Mutating a nanobody against a probable 4-carboxymuconolactone decarboxylase

Target, a probable 4-carboxymuconolactone decarboxylase: MEHINQFEKGLENRKKVLGASHVEKSWASADEFNRPMQKLVTEYCWGEIWGDDTLPFKTRSMLNLAMLTAMSQHHELAAHVKGALTNGVTKDEIRAVLMQASVYCGVPLALAAFRVASQAISAYEADAAKA

Starting nanobody: QVKLEESGGGLVQAGGSLRLSCAASGRTDSIDYLGWFRQTPGKERELVAAIIPTLGSTHYADSVKGRFTISRDNAKSTVYLQMNSLKPEDTAVYYCAAKRFRGDYDYWGPGTQVTVSS

The site on the target includes its last helix and tail (I121 to A131), a helix and loop from K82 to K91, and a patch around L18. Residues are numbered sequentially along each chain, without an antibody scheme. Every structure here is predicted, and each effect comes from comparing modelled interfaces, so nothing is measured. Each variant is judged against the parent sequence, the best nanobody up to that point.

1. Q: What happens with D29S in CDR1, I52L in CDR2 and R102T in CDR3? A: The variant comes out far behind in the prediction. In the parent, D29 grazes target K16, I52 rests against target Y124, E125 and A128, and R102 hydrogen-bonds to target L18, H22 and D127. The variant cannot be placed reliably, and no single mutation can be blamed.

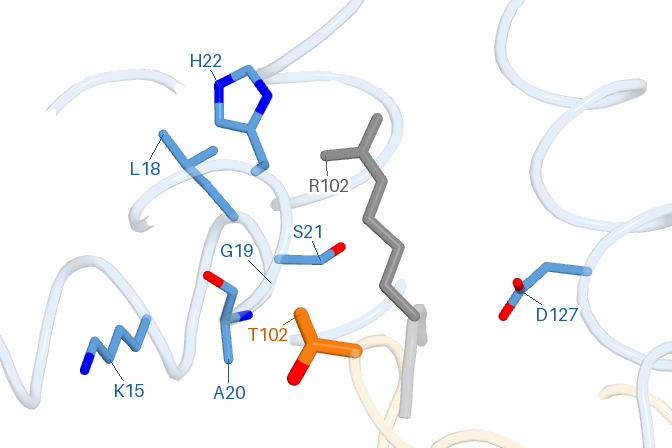
R102T laid onto the parent's pose near target L18, H22 and D127, with the old side chain gray, the new one orange and target residues blue. Each close-up shows one of several predicted models, with close polar atoms joined by dashes; only those that persist from model to model count as bonds in the text.

2. Q: How does Y33W in CDR1 fare? A: It is predicted to destabilize the complex severely. Y33 lies against target Y124, D127 and A128, hydrogen-bonding to D127 and the Y124 backbone. Tryptophan is bulkier and lacks the hydroxyl, either of which might matter, but its binding position is too uncertain to tell.

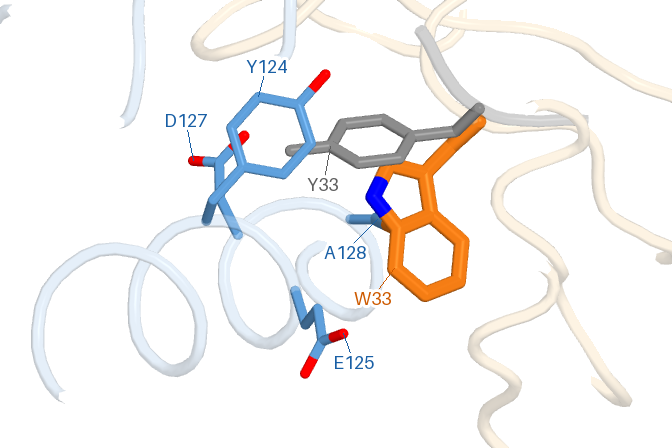
Y33W beside target Y124, D127 and A128.

3. Q: What about A50S, T54Q and S57N, all in CDR2? A: Together they come out far behind in the prediction. The parent's A50 brushes target A128, T54 meets target L85, G88 and the K91 backbone, and S57 hydrogen-bonds to target E125. Each replacement is larger, so crowding is plausible, though no dependable pose emerges to show it.

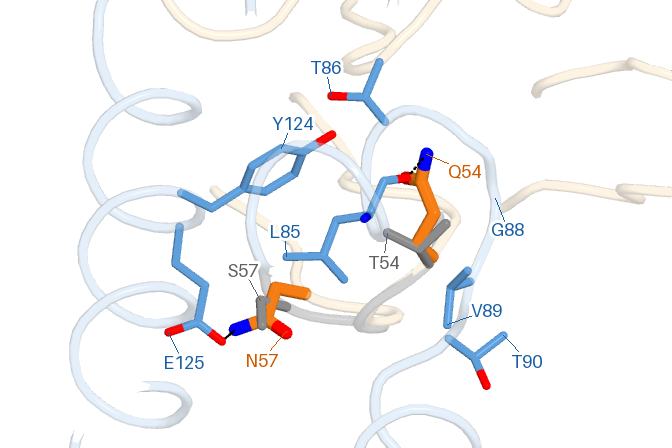
T54Q and S57N near target L85, G88 and E125.

4. Q: What does D32H do in CDR1? A: It is predicted to destabilize the complex. D32 sits against target T86 and hydrogen-bonds to target Y124. A ring may fit poorly where that short side chain sits, but the variant's contacts are unresolved.

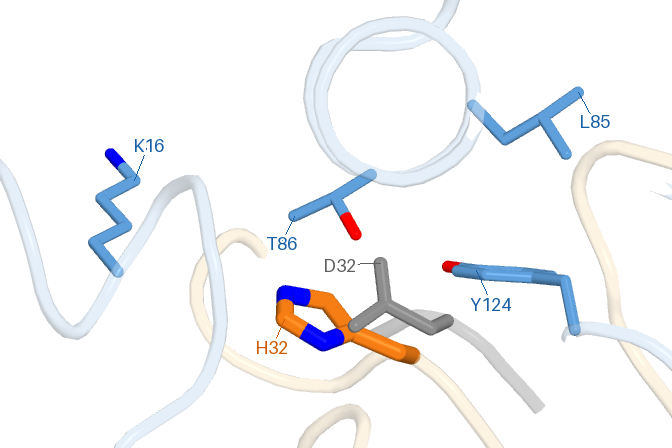
D32H near target T86 and Y124.

5. Q: And Y105E in CDR3? A: The prediction puts it far behind. Y105 hydrogen-bonds to the backbone of target A128 and leans on A131. Glutamate gives up the ring and brings a negative charge near the end of the target chain, a possible mismatch that the uncertain pose cannot confirm.

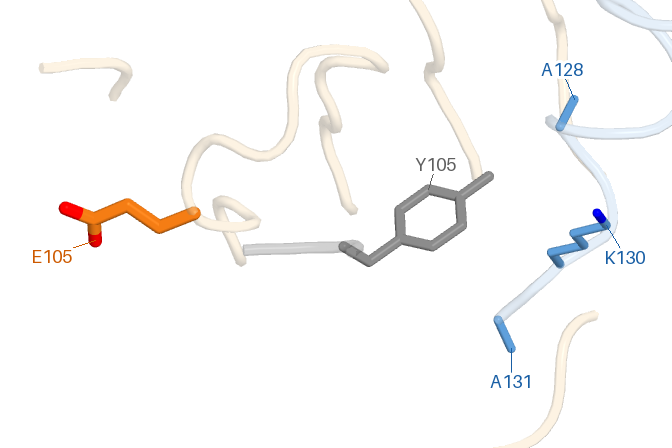
Y105E laid onto the parent's pose beside target A128, K130 and A131.

6. Q: How does D32F compare with the parent? A: A large destabilization is predicted. Phenylalanine cannot make aspartate's hydrogen bond to target Y124, and it needs more room beside target T86. That reading rests on chemistry alone, since the model finds no convincing placement.

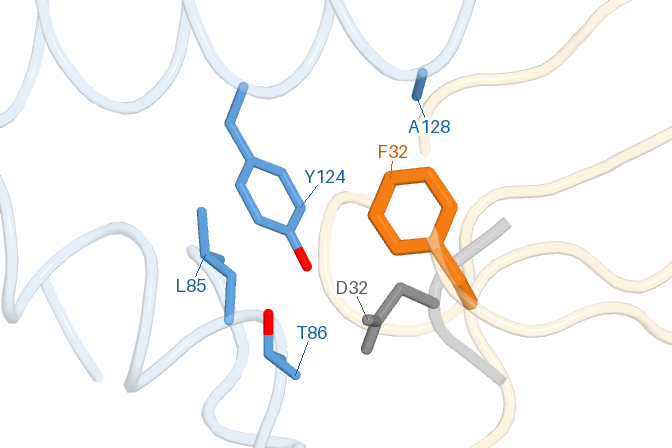
D32F near target L85, T86 and Y124.

7. Q: What is the effect of K99I in CDR3? A: It comes out far behind in the prediction. K99 forms a salt bridge with target D127 and hydrogen-bonds to its backbone. An isoleucine side chain can do neither, which likely explains the loss, although the variant has no trustworthy pose.

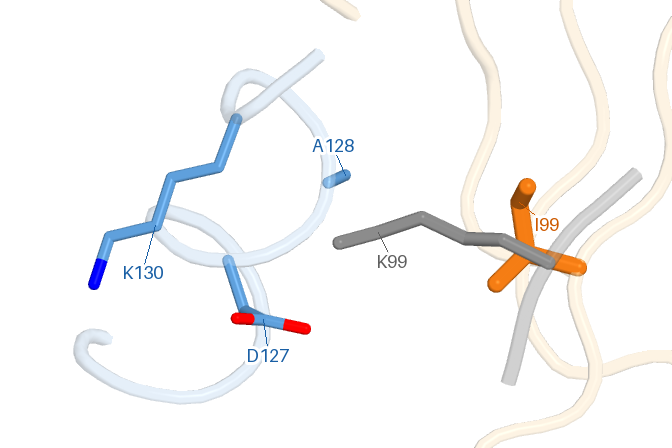
K99I laid onto the parent's pose beside target D127.

8. Q: What does Y33H do? A: It is predicted to destabilize the complex, and its placement is unclear. Histidine is shorter than tyrosine and may not reach the same partners, target D127 and the Y124 backbone. Taken with Y33W, this suggests the position needs tyrosine's particular shape and hydroxyl.

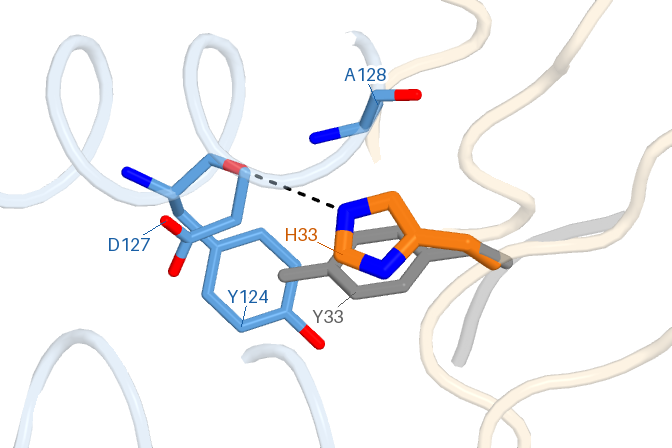
Y33H beside target Y124, D127 and A128.

9. Q: What if D32Y, L55M and F101Y change all three CDRs at once? A: The combination falls far behind in the prediction, with no reliable pose. In the parent, L55 nestles among target L85, K91, I121 and E125, while F101 touches target K82, T86, Y124 and D127. The earlier rings at nanobody position 32 make D32Y a suspect, but the mutations are not separated here.

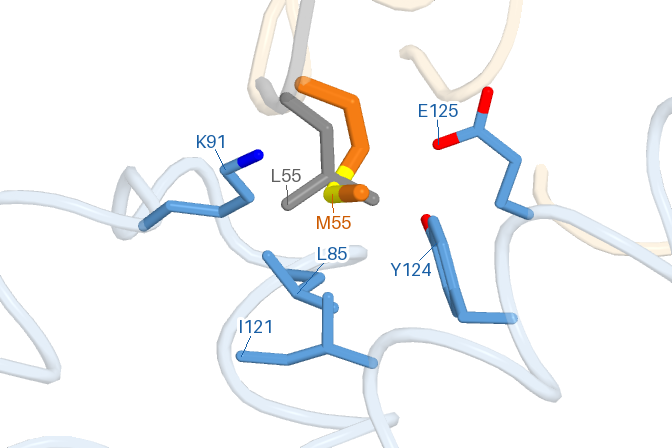
L55M among target L85, K91, I121 and E125.

10. Q: How does D32N fare? A: It is predicted to stabilize the complex greatly, and this variant becomes the parent sequence. N32 stays against target T86 and trades the hydrogen bond to target Y124 for one to the T86 backbone. Asparagine keeps aspartate's size while shedding the charge and adding a hydrogen-bond donor, which probably suits this spot. The gain comes even though F101 leaves target T86 and K99 lies less snugly against target D127.

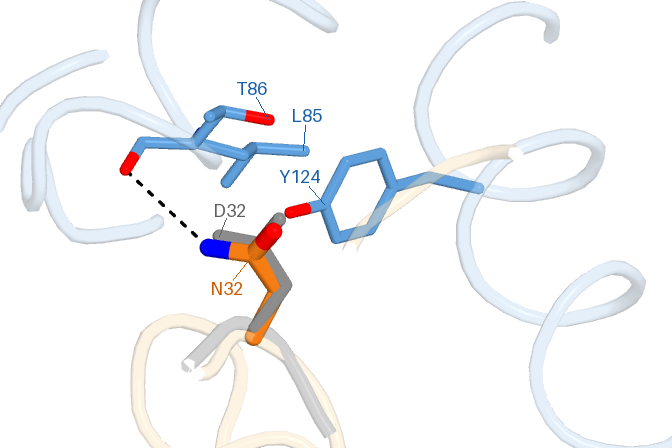
D32N near target L85, T86 and Y124.

11. Q: What do T54V and S57T in CDR2 do alongside D104P in CDR3? A: They come out ahead in the prediction, and all three carry forward. V54 keeps target L85 and G88, swaps V89 for T90 and loses the backbone hydrogen bond to K91, a target residue that L55 also leaves. T57 retains the hydrogen bond to target E125, and P104 skims target A131 where D104 had no lasting contact. Valine may suit the greasy target L85, but the credit cannot be divided.

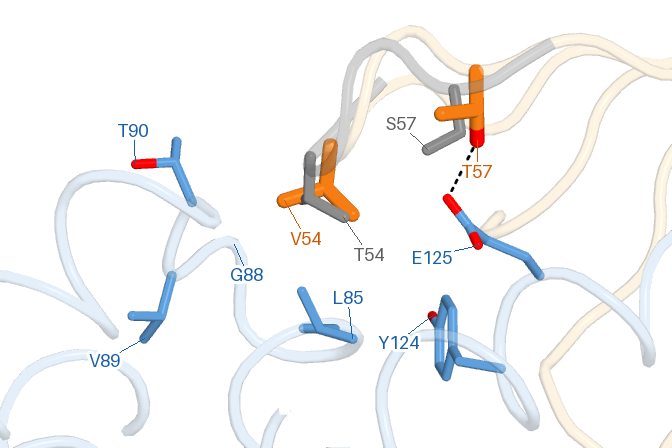
T54V and S57T near target L85, G88, T90 and E125.

12. Q: What happens with R102G in CDR3? A: It is predicted to stabilize the complex and joins the parent sequence. R102 reaches target L18, G19 and H22, but it also puts a positive charge near target K82. G102 gives up those contacts and keeps only the backbone hydrogen bond to target D127, while V54 slips off target T90. Relief of charge repulsion, or glycine's backbone freedom, may outweigh what is lost.

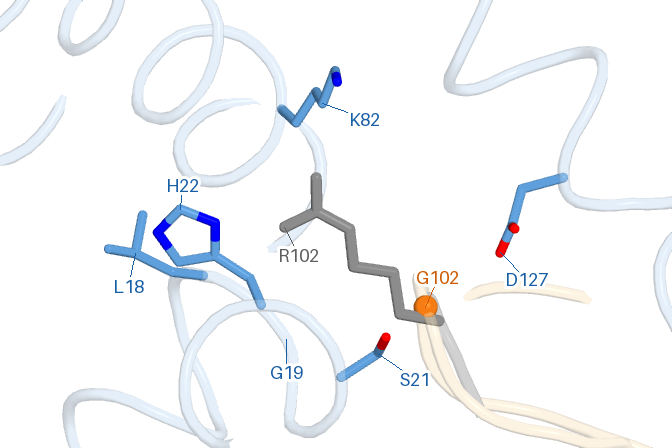
R102G near target L18, H22, K82 and D127.

13. Q: What about S30I in CDR1 with F101Y and G103E in CDR3? A: The prediction is about level, so the parent stays. Nanobody position 30 has no steady partner either way, and Y101 meets target K82, Y124 and D127 just as F101 does. E103 grazes target A20 where G103 grazed K130. Y105 adds a backbone hydrogen bond to target A131, without a net benefit.

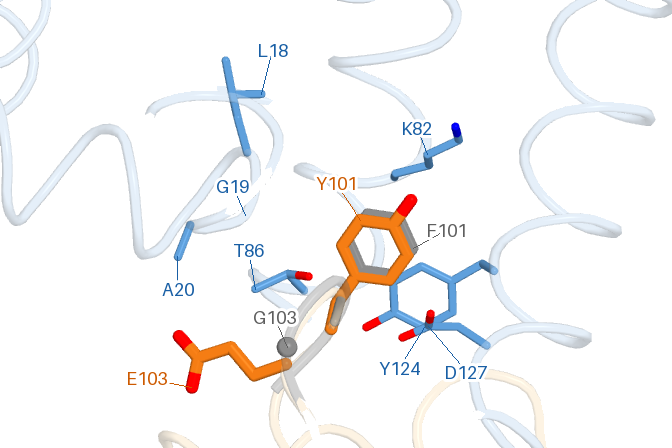
F101Y and G103E near target A20, K82, Y124 and D127.

14. Q: How does L55F in CDR2 compare? A: It is predicted to destabilize the complex sharply. L55 fits among target L85, I121 and E125, whereas F55 keeps L85 but shifts to T90 and Y124. I52 loses target A128 and V54 loses target L85, suggesting that the ring pushes CDR2 out of place. A new salt bridge from D29 to target K16 does not compensate.

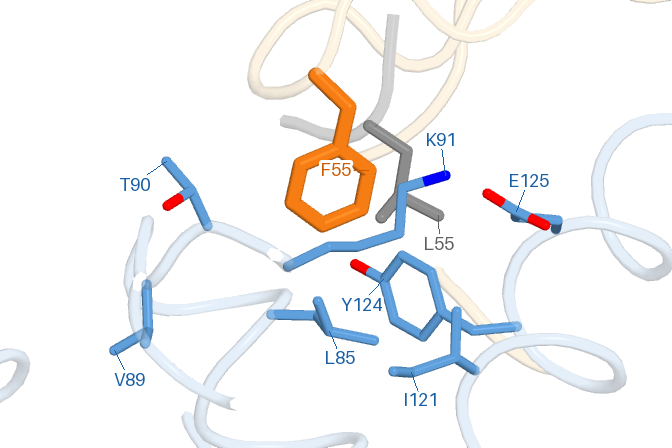
L55F among target L85, T90, I121 and Y124.

15. Q: What does N32M do in CDR1? A: It comes out behind in the prediction. N32 rests on target T86, but M32 finds no stable contact, and T57 loses its hydrogen bond to target E125. As with the rings tried here, a larger side chain seems a poorer match than a compact amide.

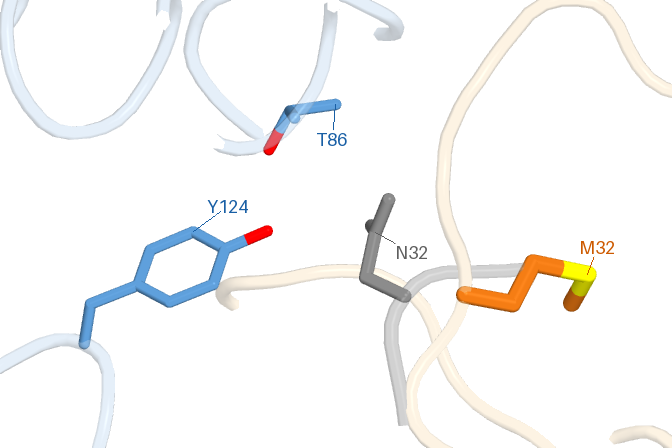
N32M near target T86 and Y124.

16. Q: And I52V in CDR2? A: The predicted stability hardly changes, and the mutation is not kept. The shorter valine holds target Y124 but lets go of E125 and A128. Its neighbours appear to compensate: A50 meets target A128, L55 regains target K91, and H59 trades its contact with target A129 for a hydrogen bond to the E125 backbone.

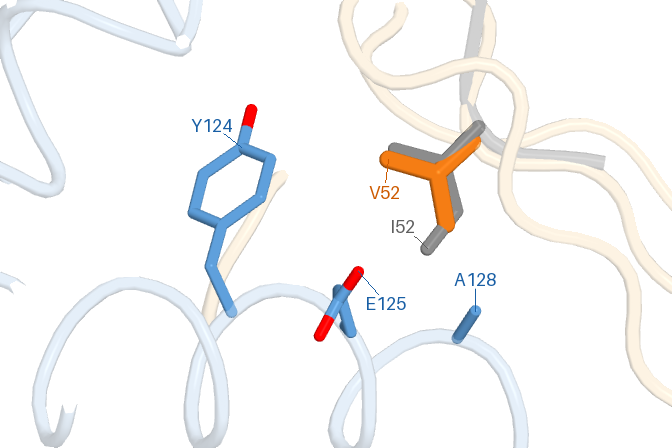
I52V beside target Y124, E125 and A128.

17. Q: What if I52V is combined with L34N in CDR1 and F101Y in CDR3? A: The variant draws level in the prediction, leaving the parent in place. Nanobody position 34 stays off the target, and V52, A50 and H59 rearrange as they do with I52V alone. Y101 adds a hydrogen bond to target K82, yet the combination gains nothing overall.

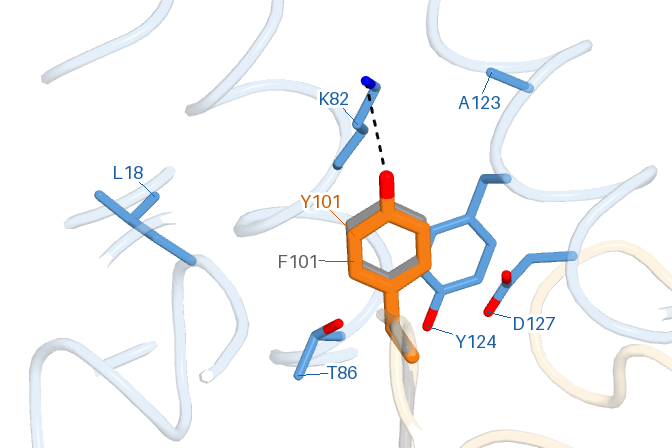
F101Y beside target K82, Y124 and D127.

18. Q: How does L55Y in CDR2 fare? A: It lands far behind in the prediction. Y55 keeps target L85 but loses I121 and E125. I52 and V54 again come away from target A128 and L85, and T57 loses its hydrogen bond to target E125. New contacts from A50 to target A128 and Y105 to target K130 do not make up for this. Like phenylalanine, tyrosine seems too bulky here.

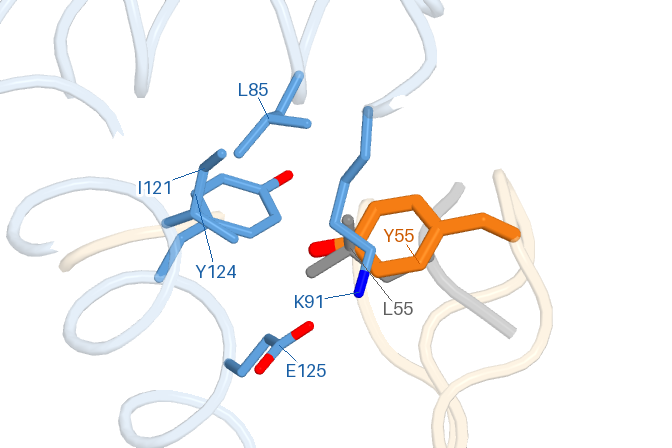
L55Y near target L85, I121 and E125.

The best design is variant 12, carrying D32N, T54V, S57T, R102G and D104P. It has a confidently modelled interface and comes out far ahead of the starting nanobody in the prediction.

Final nanobody: QVKLEESGGGLVQAGGSLRLSCAASGRTDSINYLGWFRQTPGKERELVAAIIPVLGTTHYADSVKGRFTISRDNAKSTVYLQMNSLKPEDTAVYYCAAKRFGGPYDYWGPGTQVTVSS

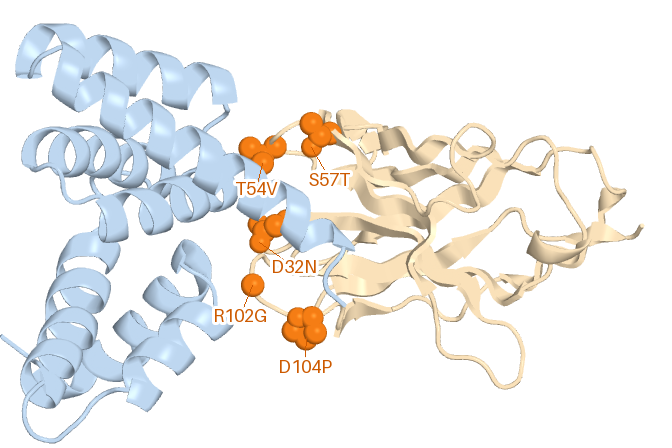
The final complex, with the target pale blue, the nanobody pale orange and the side chains that differ from the start as orange spheres.

What does this target want from a binder? The predictions favor a close grip on its last helix. Nanobody Y33 lies along target Y124, D127 and A128, K99 supplies a positive charge for target D127, and Y105 hydrogen-bonds to the target A128 backbone. Every substitution tried at these positions is predicted to weaken the complex. F101 adds an aromatic face against target K82, Y124 and D127, while L47 and H59 cover target A129.

In CDR2, the predictions favor aliphatic side chains: isoleucine or valine at 52, leucine at 55 between target L85 and I121, and valine at 54, though that last one is tested only in combination. A small hydroxyl-bearing residue at 57 serves target E125. Elsewhere, the preferences are for a compact, neutral asparagine at nanobody position 32 against target T86, and for glycine over arginine at 102 near target K82.

The changes to avoid, on these predictions, are bulky side chains at nanobody position 32, aromatic rings at 55, and the loss of Y33, K99 or Y105.